# Tuning a minibinder against a Bacteroidaceae antitoxin

The target is a ribbon-helix-helix domain protein from Bacteroidaceae, the antitoxin component of a toxin-antitoxin system.

Target sequence: MAKIIEYKTLKKRIVRAISKGNHSTKYIIEAVECELQYRDFCRAIAELQCEGIVSYSDELEGYYLTK

Starting binder sequence: GKTTILITDANGKSMVGEYDEKKKTLTIKVFDKNKKETSEEVRLSDETAKKIDEFVEKAAEKAKKSDELVRLDMTVELDGKLLRIDLALAHKAQ

The predicted pose of the binder on its target:
Amino acid sequence: MAKIIEYKTLKKRIVRAISKGNHSTKYIIEAVECELQYRDFCRAIAELQCEGIVSYSDELEGYYLTK
Amino acid sequence: GKTTILITDANGKSMVGEYDEKKKTLTIKVFDKNKKETSEEVRLSDETAKKIDEFVEKAAEKAKKSDELVRLDMTVELDGKLLRIDLALAHKAQ
């Protein structure tokens, strides 16, 4: 679905997708269905990390929930 | 034009990059815990800019050949630091 997701909802869906085991940016974007909002996705990931909610893992080649 | 990329430094910190092909600049946007954005524009060497241009072109070509989301990453060196650059493109409405 190519509908624009409200930014606060986008951030929540990203966290949910990661909690379900989607770690790479590709899998997260596909699970959230935010392909048309890559700029918003990049900002959301950076903000979530600065908030201490997600972290990047070289081993997973993707993001995981920090706690 | 400009291309949005996701940048991850050696410590795993993620930042938003805006690559400007014509200016050969990368604007790095950093966010704090209060969601305030700061940014810094970095001028790239011709070698680094060429690597990013080739990376973006490769991603765009792959996106034309696939209905799936194309994700590519590479490592670049800026000021002696290694940065991972991530780009995702979709073939939708292009």

All structures and binding effects described here come from computation rather than experiment.

## Design 1: K13F

Binder K13, on strand 2, only grazes target Q49. With phenylalanine in its place, the modelled interaction gets weaker, so the starting design remains the incumbent, the best so far. The ring rests against target Q49 and C50, added contact that does not explain the loss.

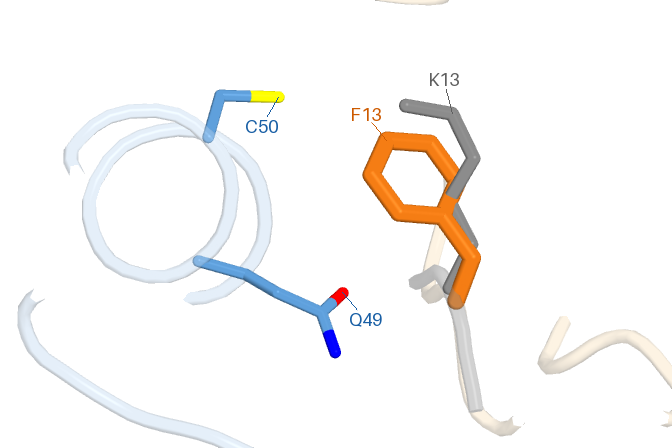
K13F beside target Q49 and C50, with the old side chain gray, the new one orange and target residues blue. Here and below, any dashes link polar atoms that lie close in one sampled model; only those that persist from model to model count as bonds in the text.

## Design 2: L6Y, K13Y, E18N

Binder L6, on strand 1, packs against target C42, I45 and Y63. On strand 2, K13 grazes target Q49 and E18 forms a salt bridge with target R39. Replacing all three makes the modelled interaction much weaker, and no reliable pose emerges. Crowding at position 6 and the lost charge pair are both plausible causes.

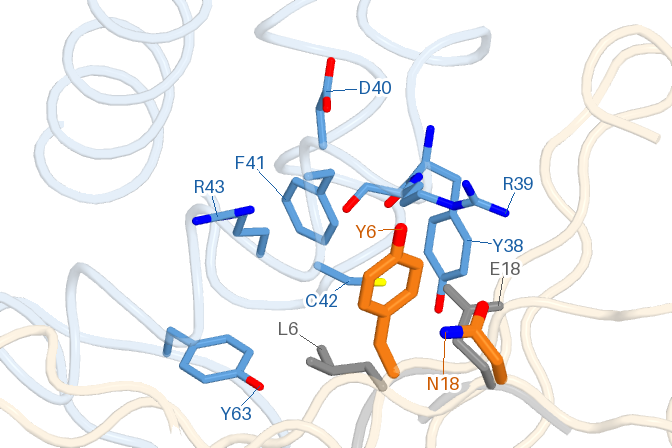
L6Y and E18N overlaid on the incumbent's pose, near target R39, C42 and Y63.

## Design 3: L6A

This substitution shortens the binder leucine that touches target C42, I45 and Y63. The modelled interaction gets much weaker, leaving the binder's placement uncertain. Alanine probably cannot reach far enough to cover this largely hydrophobic patch.

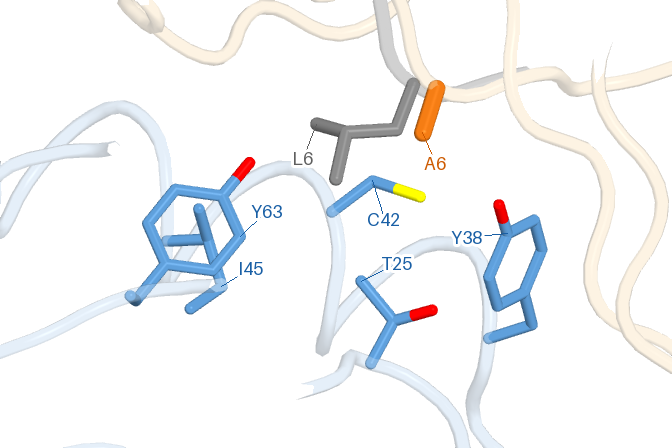
L6A overlaid on the incumbent's pose, near target C42, I45 and Y63.

## Design 4: L6Q, E18P, L87I

Binder L6 covers the hydrophobic patch, E18 pairs with target R39, and L87, on strand 6, brushes target Y38. Together, the substitutions give a far weaker modelled interaction with no dependable pose. Glutamine is polar, and proline both removes a charge and tends to disrupt strands, but their effects cannot be separated here.

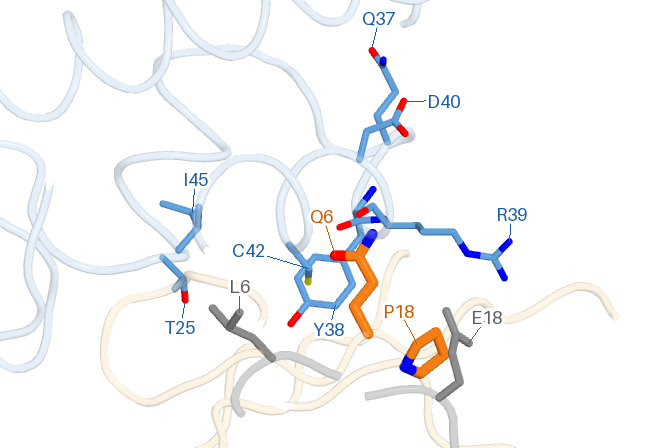
L6Q and E18P overlaid on the incumbent's pose, near target R39, C42 and I45.

## Design 5: S14T

Binder S14, on strand 2, touches and hydrogen-bonds to target Y63 and makes a backbone hydrogen bond to target Q49. With threonine, the modelled interaction gets stronger, and this design becomes the incumbent. T14 keeps both bonds, adds another to Q49 and packs against target A46. Its extra methyl group probably fills space while the hydroxyl retains its role.

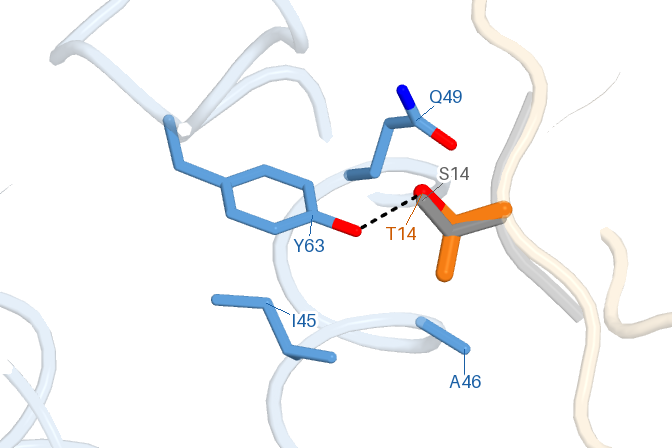
S14T with target I45, A46, Q49 and Y63.

## Design 6: R71Q

On strand 5, binder R71 hydrogen-bonds to target T25 and lies against target K26. Glutamine makes the modelled interaction stronger and is carried forward. Q71 still touches K26, although the T25 bond disappears, as does a backbone bond from binder L69 to K26. Removing a positive charge beside a lysine may outweigh those losses.

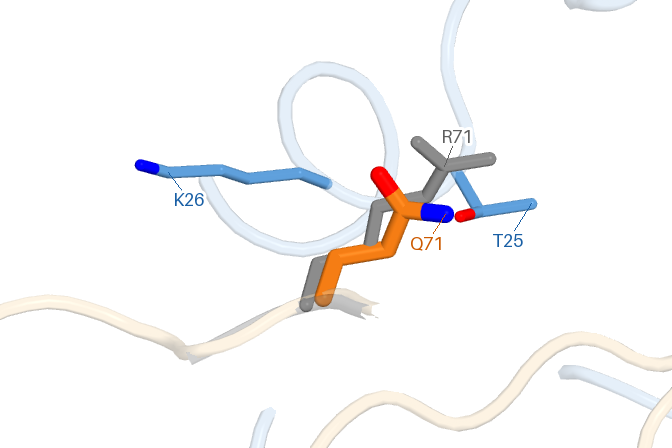
R71Q with target T25 and K26.

## Design 7: L87F

Phenylalanine replaces binder L87, which only brushes target Y38. The modelled interaction is essentially unchanged, and the incumbent stays. F87 packs against Y38, and binder L69 and D86 gain contacts, but binder T4 loses its hold on Y38. These changes may offset one another.

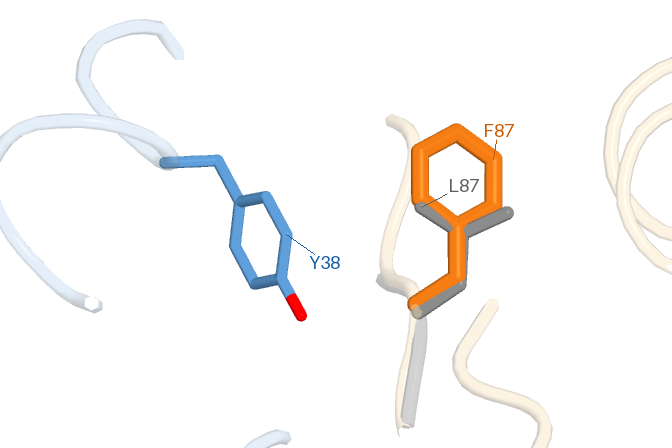
L87F with target Y38.

## Design 8: T8L, K13Y, K29W

Binder T8, on strand 1, touches target Y56; K13 grazes target Q49; and K29, on strand 3, sits near the similarly charged target R39. The modelled interaction gets much weaker when all three change.

Binder L8 still touches Y56, Y13 packs against Q49, and W29 finds no lasting partner. Despite new backbone bonds elsewhere, binder L6 loses target I45 and Y63, and binder G12 loses its backbone bond to Q49. The bulkier residues may shift the first two strands.

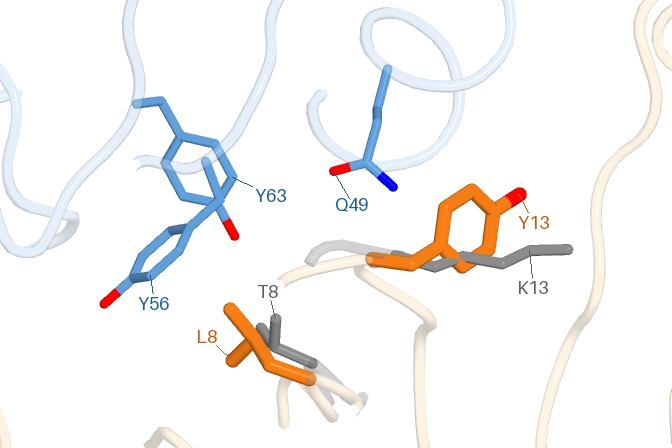
T8L and K13Y with target Q49, Y56 and Y63.

## Design 9: E68W

Binder E68, in a loop, forms a salt bridge with target K26. Tryptophan here leaves the modelled interaction weaker. It makes no persistent contact, while binder T4 and L6 lose their packing against target Y38 and Y63, respectively. The missing charge pair is a likely cause.

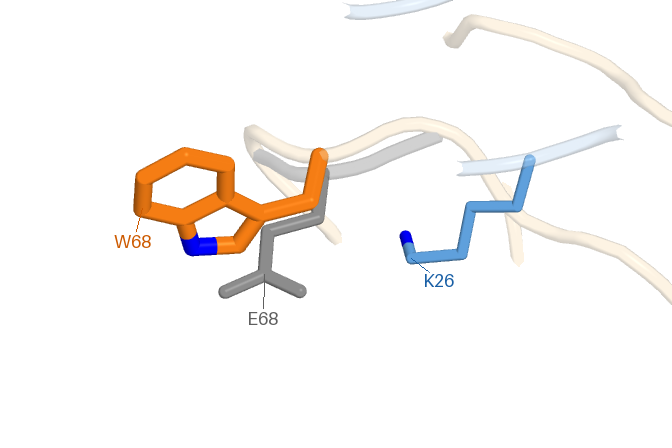
E68W with target K26.

## Design 10: F31W, E37K, R84E

Binder F31, on strand 3, lies along a target helix at R43, A46, E47 and C50. Binder E37, on strand 4, pairs with target R43, and R84, on strand 6, hydrogen-bonds to target Y56. Enlarging the ring and reversing both charges makes the modelled interaction far weaker, without a trustworthy pose. Repulsion between binder K37 and target R43 may contribute.

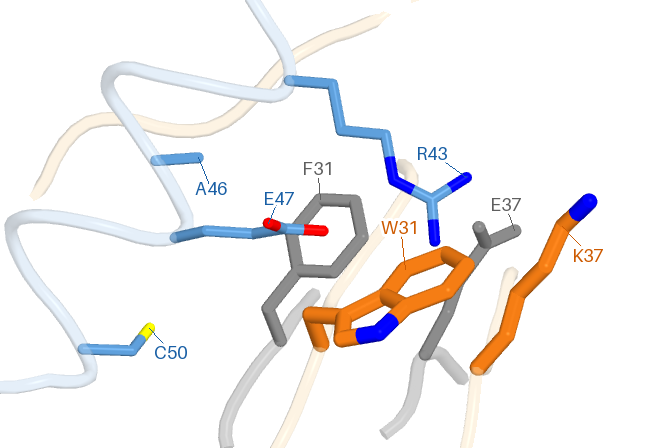
F31W and E37K overlaid on the incumbent's pose, near target R43, A46, E47 and C50.

## Design 11: E18K

This substitution reverses the charge of binder E18, the partner of target R39. A much weaker modelled interaction follows. K18 now puts a positive charge beside R39, and binder L6 loses contact with target Y63. Exchanging attraction for repulsion is the likely reason.

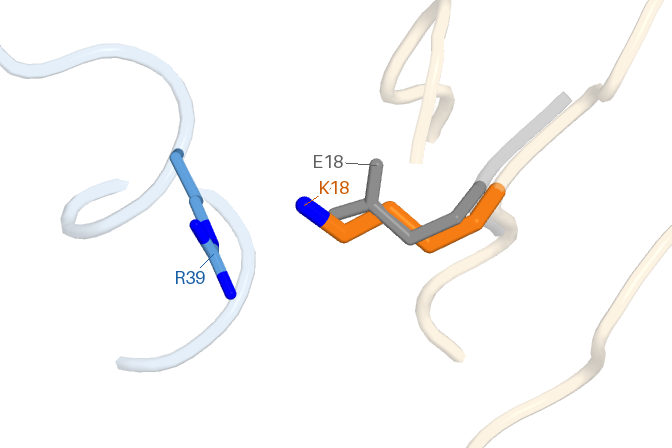
E18K with target R39.

## Design 12: F31A, D32S, E37Q

Binder F31 covers the target helix around A46, its neighbour D32 grazes target C50, and E37 pairs with target R43. With these replaced, the modelled interaction gets far weaker, and the pose is unresolved. Losing the ring and the salt bridge could each matter.

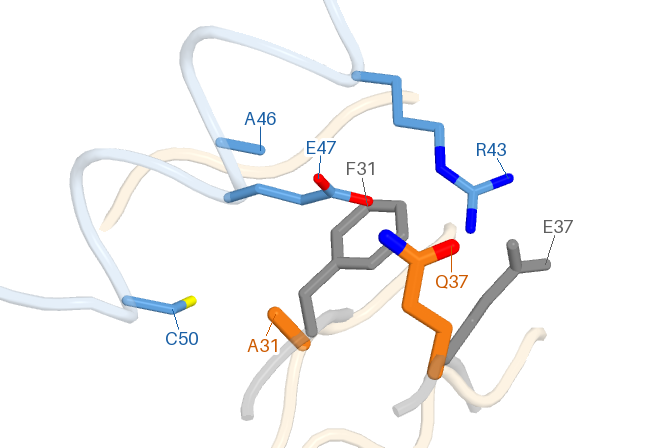
F31A and E37Q overlaid on the incumbent's pose, near target R43, A46, E47 and C50.

## Design 13: V16I, F31R, E37D

Binder V16, on strand 2, touches target C42, while F31 and E37 both meet target R43. These substitutions make the modelled interaction much weaker, with no reliable placement. Arginine may be a poor stand-in for the ring, and aspartate may be too short for the salt bridge, though neither is tested alone.

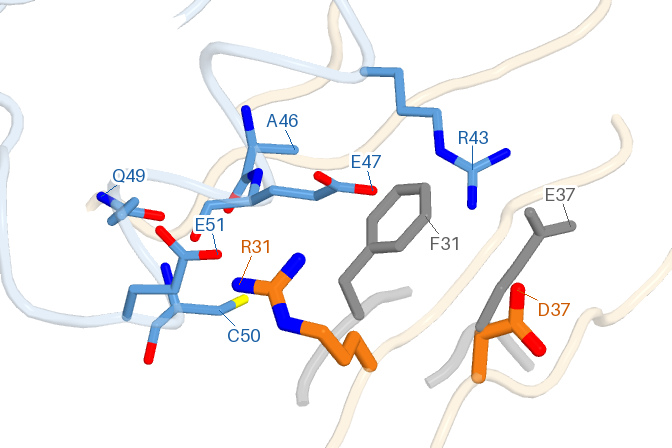
F31R and E37D overlaid on the incumbent's pose, near target R43, A46, E47 and C50.

## Design 14: E18P, E37D, E68R

These three binder glutamates pair with target R39, R43 and K26, respectively. Once they are replaced, the modelled interaction is far weaker and the pose uncertain. The likely cost is disturbing all three pairs together: one acid is removed, one shortened and one reversed in charge.

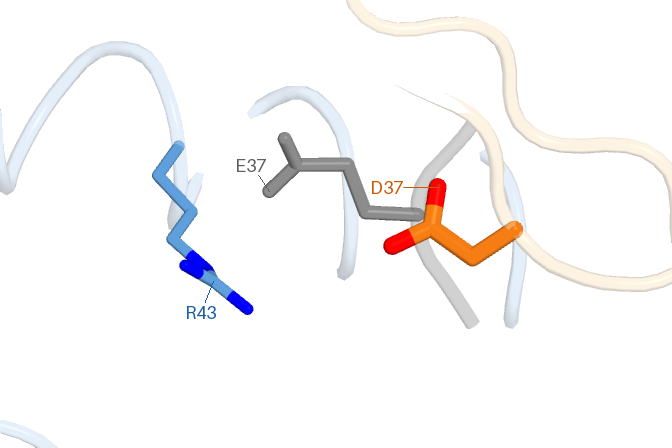
E37D overlaid on the incumbent's pose, near target R43.

## Design 15: V16M, K35Q, R84H

Binder V16 touches target C42, and R84 bonds to target Y56. Binder K35, on strand 4, lies near target K11, packs against target E47 and E51, and forms a salt bridge with the latter. The modelled interaction gets much weaker with the substitutions. Crowding by methionine or the lost charge pair might be responsible, but there is no dependable pose to check.

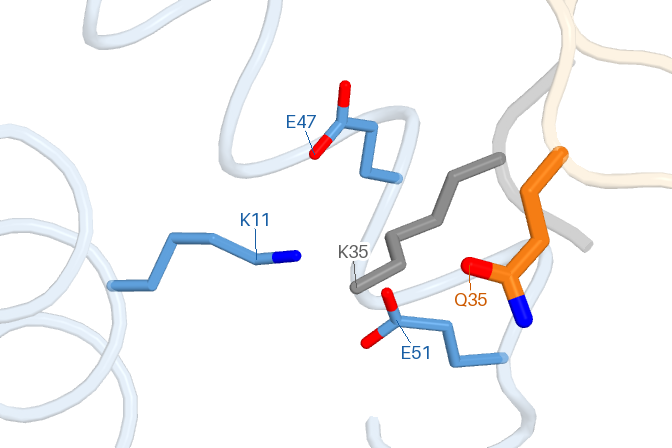
K35Q overlaid on the incumbent's pose, near target K11, E47 and E51.

## Design 16: T8N, A88V, A90S

Binder T8 touches target Y56, A88 on strand 6 touches target Y38, and loop residue A90 touches target E35. This combination makes the modelled interaction stronger, and all three substitutions join the incumbent.

Binder N8 keeps its contact and adds a hydrogen bond to target Y63. V88 packs against target T25, I29 and Y38, with a backbone bond to Y38, while S90 only skims E35. Fuller packing and the new bonds may share the credit. Binder D73 now also sits near the similarly charged target E61.

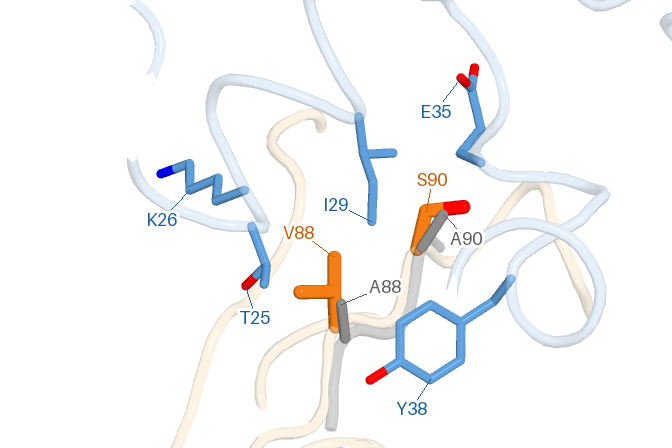
A88V and A90S with target T25, I29, E35 and Y38.

## Design 17: R84K

Lysine replaces binder R84, which hydrogen-bonds to target Y56. The modelled interaction stays about the same, so the incumbent is retained. K84 makes the same bond, suggesting that either residue can serve.

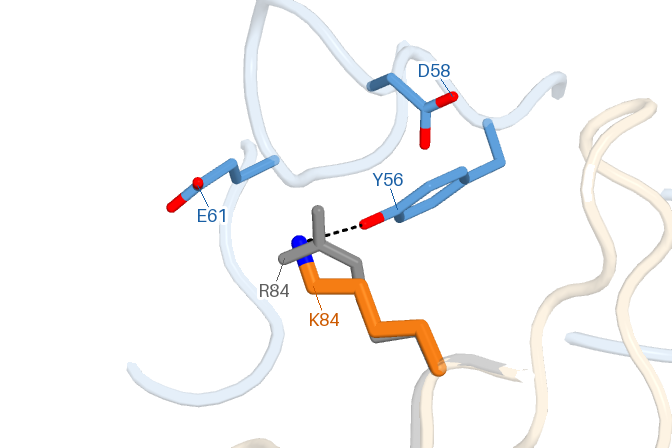
R84K with target Y56, D58 and E61.

## Design 18: I5V, D73T, R84K

Binder I5, on strand 1, brushes target Y38 and C42; D73, on strand 5, lies near target E61; and R84 bonds to target Y56. The modelled interaction gets stronger, making this design the incumbent.

Binder V5 remains marginal, T73 has no stable contact, and K84 now forms a salt bridge with target D58. Since R84K alone changes little, removing the acid at position 73 may relieve repulsion and free the lysine to pair with D58. A contribution from I5V cannot be excluded.

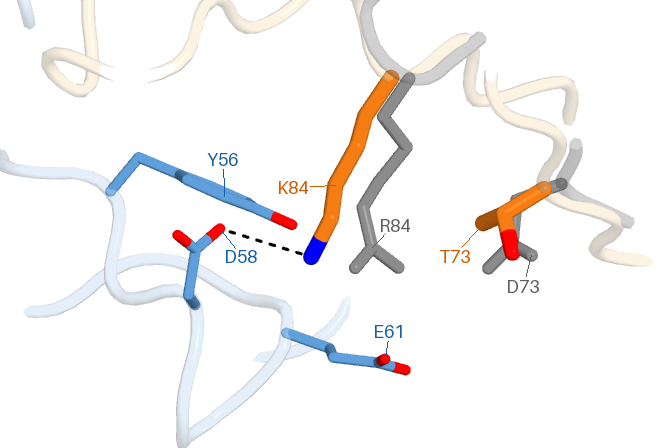
R84K and D73T with target Y56, D58 and E61.

## What the target wants from a binder

Design 18 is the best overall, with a modelled interaction far stronger than the starting design's. It carries I5V, T8N, S14T, R71Q, D73T, R84K, A88V and A90S.

Final binder sequence: GKTTVLINDANGKTMVGEYDEKKKTLTIKVFDKNKKETSEEVRLSDETAKKIDEFVEKAAEKAKKSDELVQLTMTVELDGKLLKIDLVLSHKAQ

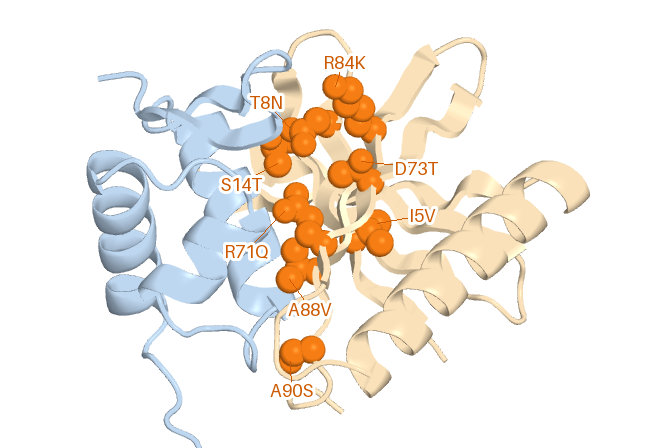
The final complex, with the target pale blue, the binder pale orange and side chains that differ from the start as orange spheres.

The predictions favor well-fitted hydrophobic side chains on the binder's strands: L6 against target C42, I45 and Y63, and V88 against target T25, I29 and Y38. Binder V16 and F31 cover the target helix from C42 to E47. The evidence is clearest for L6, since the others change only in combination.

Around this core, they favor neutral polar residues: binder T14 and N8 bonding to target Y63, and Q71 beside target T25 and K26. They also favor complementary charges, with binder glutamates 18, 37 and 68 near target R39, R43 and K26, although only the first pair features in the final interface. Near target D58 and E61, the preferred combination is lysine at binder position 84 and a neutral residue at 73.

The predictions argue against shrinking binder L6, reversing the charge of E18, trading E68 for bulk, or placing an aromatic ring at position 13, even where that ring adds contact.